# A nanobody against an archaeal elongation factor 1-beta

The starting design is a nanobody that lies across the beta strands of elongation factor 1-beta from a Thermoproteota archaeon. All structures and binding outcomes described here are computed, and none has been measured.

Target sequence: MIGMARVLSLYRILVPPEVDLDAVKGAIPSALSEIGVQILEIEEAPLAFGVTAIRILLSAPEEEGVTDRIGEALSSIEGVSSVELERESRQG

Starting design: DVQLVESGGGLVQPGGSLRLSCAASESIFNLGPMAWYRQGPGEQRELVAVIASGGKTDYADSVKGRFTISRDNAKNMVYLLMSNLRPEDTAVYYCNRFEEEPWGQGTQVTVSS

Predicted structure:
């Protein structure tokens, strides 16, 4: 009866120019594998001075602290220089 | 400043269908994910559907199988096709860049016999 609530979140991670971007992108699914996320989008865009932004749209079960856990997992990926939760929305 | 204008709402009988439209003042290709939300009387605004820039979608459980979100980048349009409507779908529907201010006026959908 009551549907399972989900949190949709949009993250932005930064990857410096000396870092293998494909390796970072390839690590995202495995870094998030234990959180039960559905990855809706991984999209890269060059920023400046060779830095690349990767925007990641995720759907995850609504649990206390889930967006913090996602952010921590993304921060743990070798080569990621920063992680920002840009926006989030609860999907009821 | 991107402006999003919702339209297509109206009064419909239970079991009916409507297609909502969202016109953007700029190319939606550059806007990232787009979403439809709704807000019923006395309720919080809730996310109904999201469509990623690459086309993948996700839906609230309450509308899965009945609603379809789509985007037309060439026309700068986002759509919500609503089928098999129920009285509990009655709400003001908003198109948005995934929780980004400002919100538009929305379009009213009323499902009533």
């Amino acid at each position: 009866m009551i549907g399972m609530a989900r949190v949709l979140s949009l993250y932005r991670i930064l990857v410096p120019p000396e870092v293998d971007l494909d390796a970072v992108k390839g690590a995202i699914p495995s870094a998030l594998s234990e959180i039960g996320v559905q990855i809706l989008e991984i999209e890269e865009a060059p920023l400046a001075f060779g830095v690349t932004a990767i925007r990641i749209l995720l759907s995850a079960p609504e649990e206390e602290g889930v967006t913090d856990r996602i952010g921590e997992a993304l921060s743990s990926i070798e080569g990621v220089s920063s992680v920002e939760l840009e926006r989030e929305s609860r999907q009821g | 400043d991107v402006q999003l204008v919702e339209s297509g709402g109206g009064l419909v009988q239970p079991g009916g269908s409507l297609r909502l439209s969202c016109a953007a003042s700029e190319s939606i290709f550059n806007l990232g994910p787009m979403a439809w939300y709704r807000q019923g009387p006395g309720e919080q605004r809730e996310l109904v559907a999201v469509i990623a820039s690459g086309g993948k979608t996700d839906y609230a459980d309450s509308v899965k199988g009945r609603f379809t979100i789509s985007r037309d980048n060439a026309k700068n349009m986002v759509y919500l096709l609503m089928s098999n409507l129920r009285p509990e779908d009655t709400a003001v529907y908003y198109c948005n860049r995934f929780e980004e201010e400002p919100w538009g006026q929305g379009t009213q959908v009323t499902v009533s016999s």

Residues are numbered sequentially along each chain, without an antibody numbering scheme. The binder's F98, in CDR3, rests against target L8, L10, L57 and the stretch from R87 to S89. Binder P33 in CDR1 meets target L57, while V50 in CDR2 and L47 in the framework meet target L8. Polar contacts flank this hydrophobic centre: binder S53 hydrogen-bonds to target E41 and E43, and binder E100 forms a salt bridge with target R87. Each variant is made from the working design, the best so far, and compared with it.

## 1. T57->N + Y59->Q + F98->Y + E100->Y

Carrying these four mutations, the modelled complex appears far less stable than the starting one. Binder T57 and Y59 only graze the target, whereas F98 covers its leucines and E100 pairs with its R87. The variant has no reliable placement. A hydroxyl among the leucines and a missing salt bridge are both plausible costs, but neither is isolated.

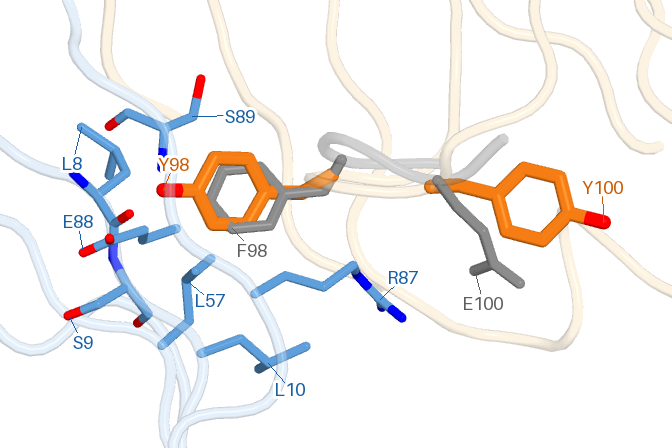
Binder F98->Y + E100->Y, laid onto the earlier pose near target L8, L10, L57 and R87, with old side chains gray, new ones orange and target residues blue. Here and below, any dashes link polar atoms that lie close in one sampled model; the text follows the consensus of the predictions, so the two can differ.

## 2. K56->W

Adding K56->W to the binder is expected to make binding much weaker. The CDR2 lysine lies against target L40, and with tryptophan no convincing pose emerges. The rigid indole may be too bulky for a place that accepts a flexible chain.

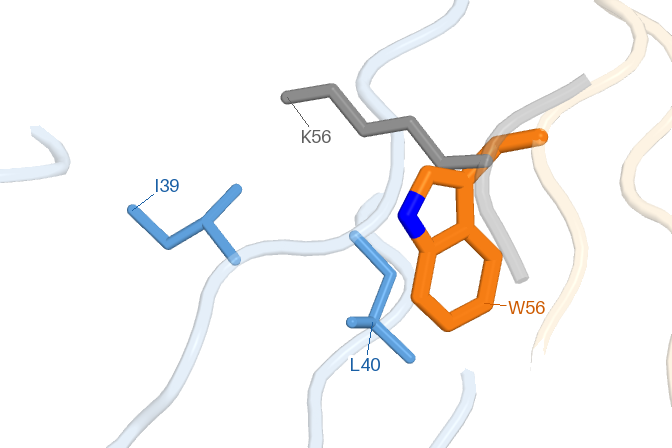
Binder K56->W beside target I39 and L40.

## 3. E99->D

If E99->D is introduced, predicted binding stays about the same, and the mutation is not kept. The shorter CDR3 side chain gives up its hydrogen bond and packing with target S89. Binder F98 also loses its backbone bond to target R87, while E100 gains packing there. The glutamate's contacts seem dispensable or easily offset.

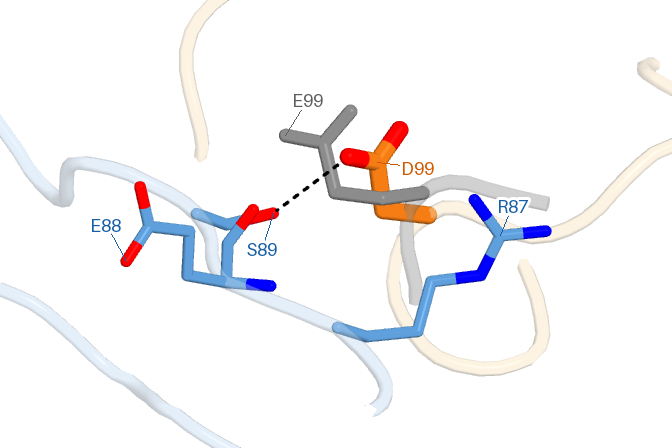
Binder E99->D beside target R87, E88 and S89.

## 4. A52->T + S53->R + G54->S + E99->G

This variant behaves as an improved binder in the prediction and becomes the working design. In CDR2, T52 and S54 add hydrogen bonds to target E41, and R53 makes a salt bridge with target E43, where serine offered a hydrogen bond. G99 lets go of target S89, which framework Y37 and L47 now touch. Hydroxyls and a positive charge suit the target's acidic edge, although the credit belongs to the set as a whole.

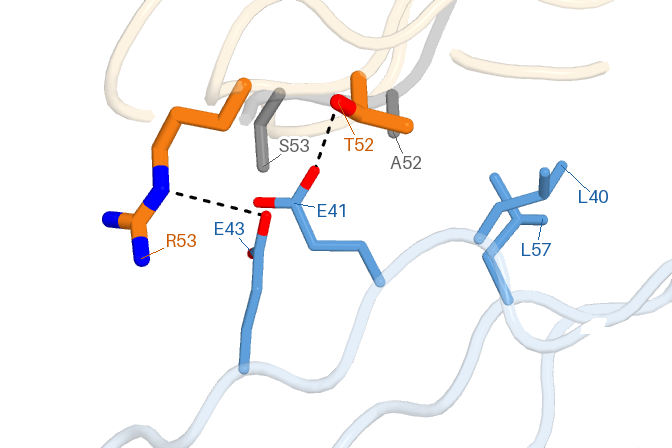
Binder A52->T + S53->R beside target L40, E41, E43 and L57.

## 5. P33->N

With P33->N in place, predicted binding is far weaker than for the working design. Proline sits against target L57, and the asparagine variant finds no dependable pose. A polar amide probably suits leucine poorly, and CDR1 may also miss the restraint of the proline ring.

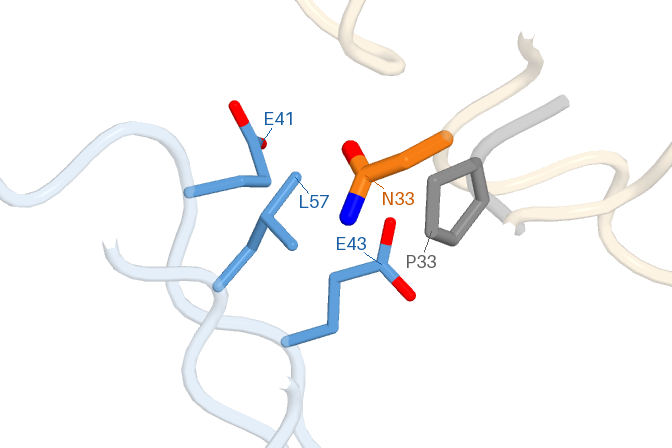
Binder P33->N beside target E41, E43 and L57.

## 6. F29->A

Carrying F29->A, the computed complex appears more stable, and the mutation is carried forward. Neither residue at this CDR1 position touches the target consistently, so direct contacts do not explain the gain. An effect on loop shape is possible.

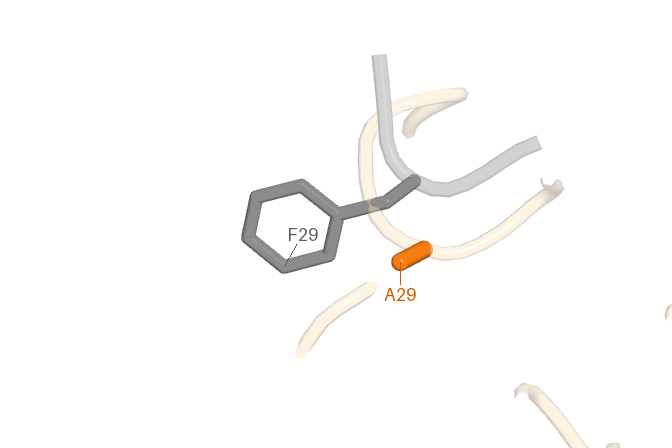
Binder F29->A, with no target residue near enough to be drawn.

## 7. F98->N

Adding F98->N should make binding much weaker, by prediction. The phenylalanine spans target L8, S9, L10, L57, R87 and S89, and without it the binder cannot be placed with confidence. A small polar amide presumably cannot cover the leucines as an aromatic ring does.

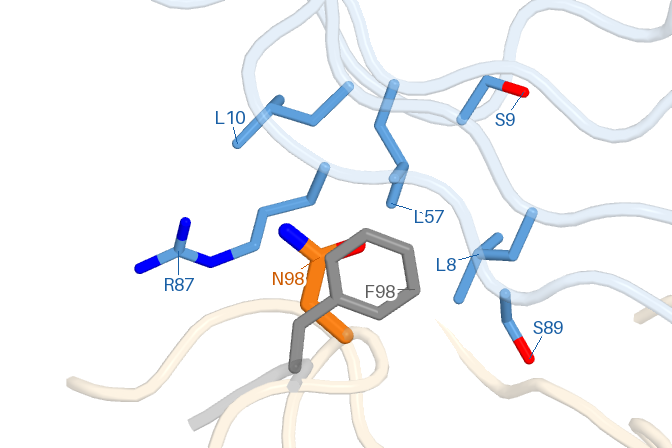
Binder F98->N among target L8, L10, L57, R87 and S89.

## 8. T52->Y + R53->Y + S54->A + K56->Y

If these four mutations are introduced, binding is expected to weaken sharply. Binder T52 and S54 hydrogen-bond to target E41, R53 lies against E43, and K56 brushes L40. Their replacement leaves no credible pose. Crowding by the tyrosines and loss of the polar match could both contribute.

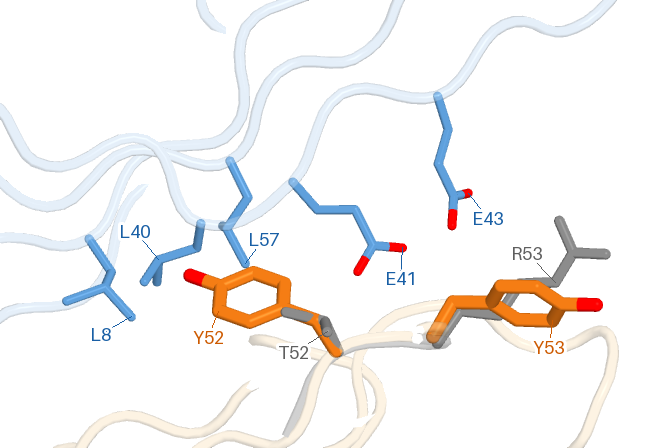
Binder T52->Y + R53->Y, laid onto the earlier pose near target L40, E41, E43 and L57.

## 9. T52->S + R53->K

Variant T52->S + R53->K is modelled as a severely compromised binder. Serine keeps the hydrogen bond to target E41, and lysine forms a salt bridge with E43, so the polar match survives. Threonine's packing against target L40 disappears, however, as do the backbone bonds that binder L47 makes with target R90 and G92 in the working design. Even conservative substitutions may shift how the binder sits, though the effects of these two cannot be separated.

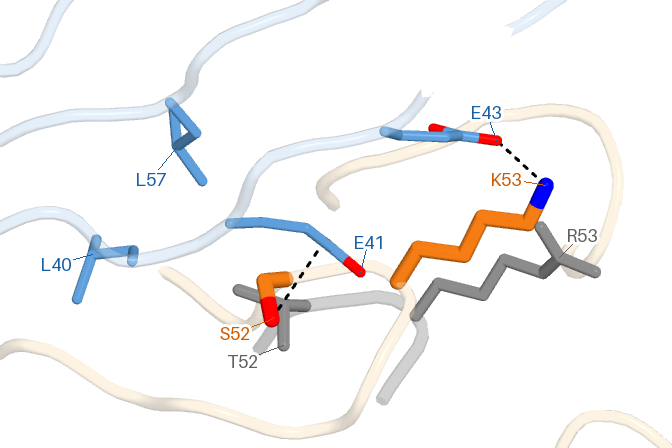
Binder T52->S + R53->K beside target L40, E41 and E43.

## 10. D58->E

With D58->E in place, computed binding is much weaker. Both acids at this CDR2 position touch target L40, but only aspartate hydrogen-bonds to target Q91. Binder L47 also loses its backbone bond to target R90. The extra methylene probably carries the carboxylate past its partner.

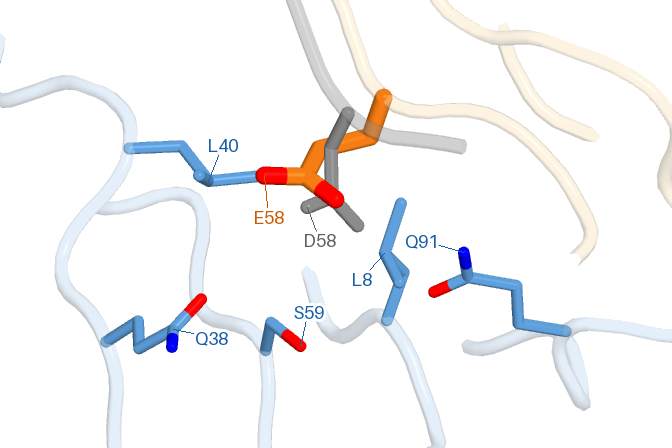
Binder D58->E beside target L40, S59 and Q91.

## 11. D58->T

Carrying D58->T, the predicted complex appears more stable, and this becomes the working design. Threonine retains both the packing with target L40 and the hydrogen bond to Q91. The framework contacts rearrange, as binder D61 gains a backbone bond with target G92 and L47 loses its bonds to R90 and G92. A short, neutral side chain may serve the glutamine without holding a charge beside the leucine.

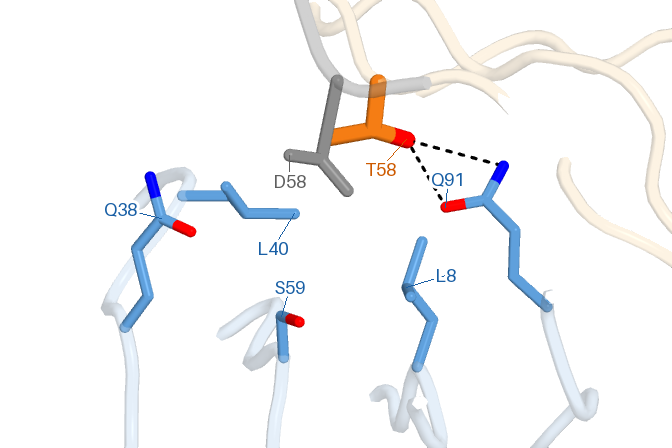
Binder D58->T beside target L40, S59 and Q91.

## 12. T52->L

Adding T52->L is predicted to make binding far weaker. Threonine fits against target L40 and E41, whereas leucine yields no trustworthy pose. The position has accepted alanine and threonine, so a larger, wholly nonpolar group probably crowds the glutamate.

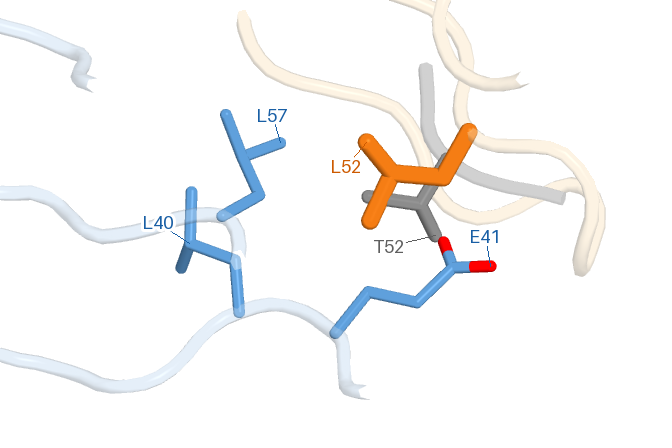
Binder T52->L beside target L40, E41 and L57.

## 13. G32->T + K56->V

If G32->T + K56->V is introduced, modelled binding improves, and both mutations are kept. Glycine in CDR1 scarcely reaches target E43. Threonine lies against E41 and E43, hydrogen-bonds to E41 and makes a backbone bond with target R55. Meanwhile V56 largely withdraws from target L40, binder S54 releases E41, and binder R97 gains a backbone bond to target R87. The new T32 contacts are an attractive explanation, but neither mutation is tested alone.

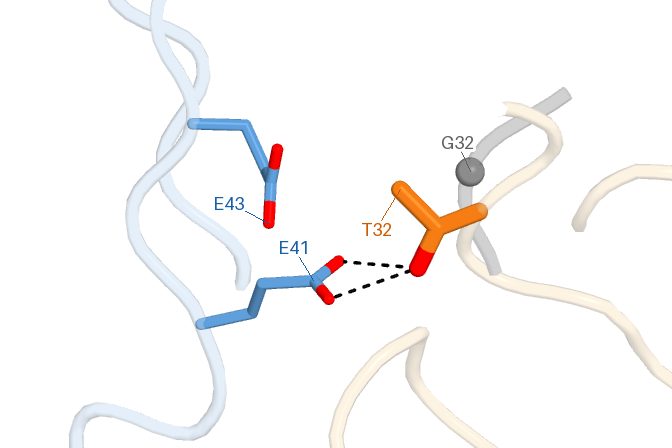
Binder G32->T beside target E41 and E43.

## 14. T58->L

Variant T58->L behaves as a badly compromised binder in the calculation. Leucine touches target Q91 but loses the hydrogen bond to it and the packing against L40. The backbone bond between binder D61 and target G92 goes too. As with glutamate, the result suggests that this position needs a short polar side chain.

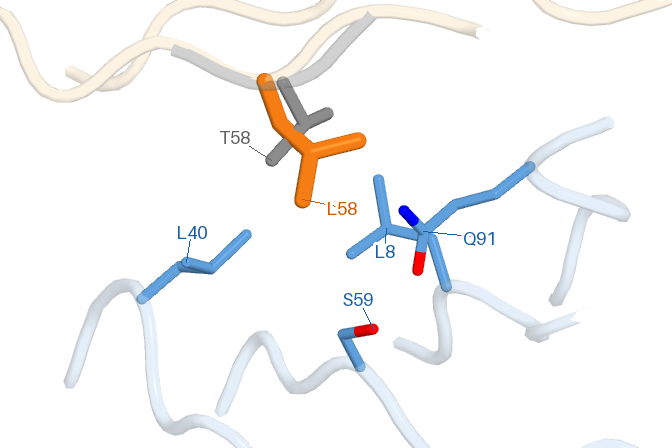
Binder T58->L beside target L8, L40, S59 and Q91.

## 15. F98->E

With F98->E in place, binding is expected to be far weaker. The ring's broad contact with the target's leucines and R87 to S89 gives way to an uncertain pose. Although target R87 is nearby, any attraction to it probably cannot repay the cost of burying a carboxylate among leucines.

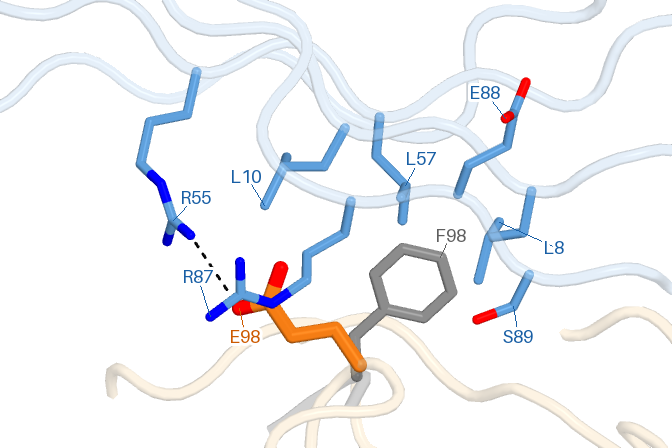
Binder F98->E among target L8, L10, R55, L57 and R87.

## 16. P33->I + V50->L

Carrying P33->I + V50->L, the modelled complex appears much less stable. I33 reaches target L10 as well as L57, and the contact from position 50 moves from target L8 to L57. Binder T32 loses its bonds to target E41 and R55, although T52 and S54 regain hydrogen bonds to E41. Larger side chains converging on L57 may displace CDR1.

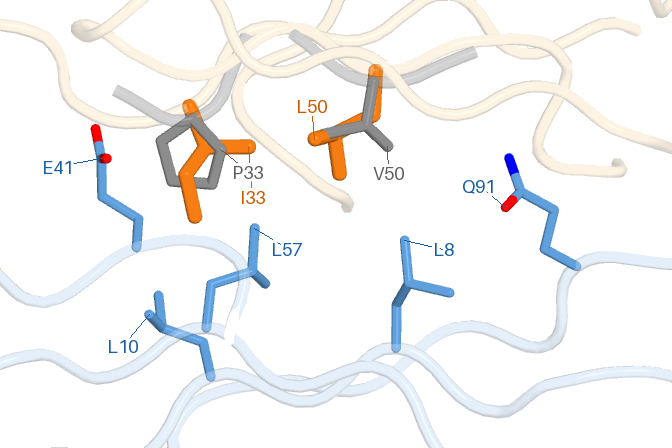
Binder P33->I + V50->L beside target L8, L10, E41 and L57.

## 17. P33->I

Adding P33->I alone is predicted to make binding weaker. Isoleucine again adds target L10 to proline's contact with L57, and binder T32 again loses its hold on target E41 and R55. The disturbance of T32 therefore does not require V50->L, which seems to add a cost of its own in the preceding pair. Extra hydrophobic contact need not pay when it unsettles a neighbour.

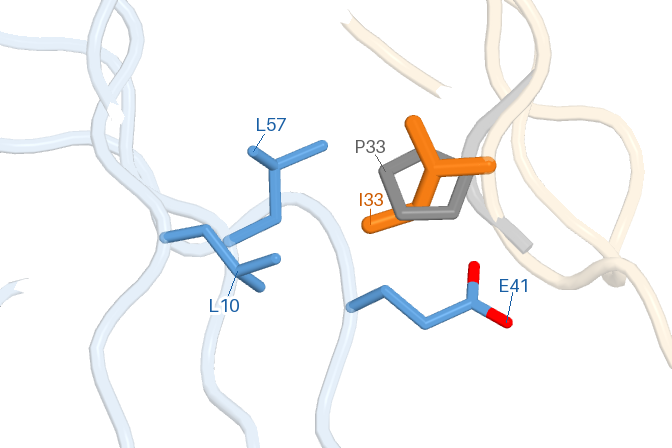
Binder P33->I beside target L10, E41 and L57.

## 18. Y59->Q

If Y59->Q is introduced, computed binding stays about the same, and the working design keeps tyrosine. Either CDR2 residue only skims target Q91. This tolerance suggests that the loss in variant 1 comes from its other mutations, although the surrounding sequence now differs.

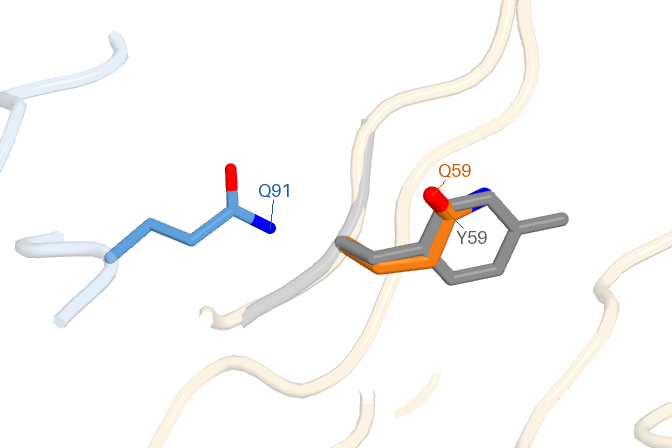
Binder Y59->Q beside target Q91.

## 19. P33->D

Variant P33->D is predicted to be a greatly compromised binder. Proline's contact with target L57 gives way to no settled pose. Aspartate would put a charge beside that leucine and near the acidic target E41. Like asparagine and isoleucine, it also removes a ring that may hold CDR1 in shape.

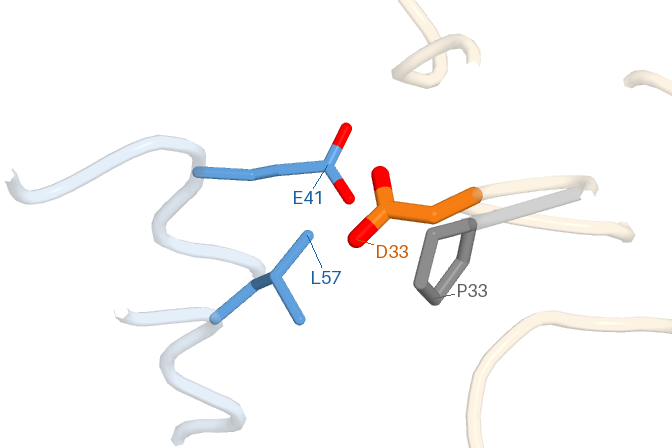
Binder P33->D, laid onto the earlier pose near target E41 and L57.

## The final design

The best design overall is variant 13, which has a confidently modelled interface and is predicted to bind far better than the start. It carries F29->A + G32->T + A52->T + S53->R + G54->S + K56->V + D58->T + E99->G.

Final design: DVQLVESGGGLVQPGGSLRLSCAASESIANLTPMAWYRQGPGEQRELVAVITRSGVTTYADSVKGRFTISRDNAKNMVYLLMSNLRPEDTAVYYCNRFGEEPWGQGTQVTVSS

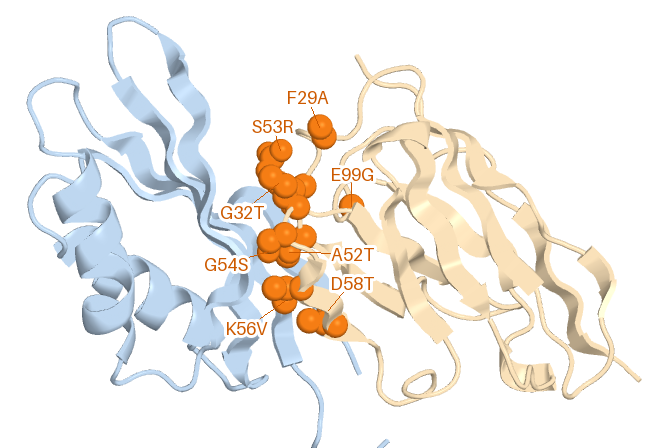
The whole final complex, with the target pale blue, the binder pale orange and side chains that differ from the start as orange spheres.

## What this target wants from a binder

The predictions favour a closely fitted nonpolar centre over target L8, L10 and L57, supplied by phenylalanine at binder position 98, proline at 33 and valine at 50. Along the acidic edge of target E41 and E43, they favour threonines at binder positions 32 and 52 and arginine at 53, though each arrives together with other mutations. At binder position 58, threonine best combines packing against target L40 with a hydrogen bond to Q91. Binder E100 pairs with target R87, and framework Y37, L47 and D61 hold the target's C-terminal end.

Binder positions 59 and 99 appear tolerant, and alanine is preferred to phenylalanine at 29 for no evident reason. The predictions argue against polar or charged replacements at 33 and 98, extra bulk at 33, 50 and 52, large aromatics at 56, and longer side chains at 58.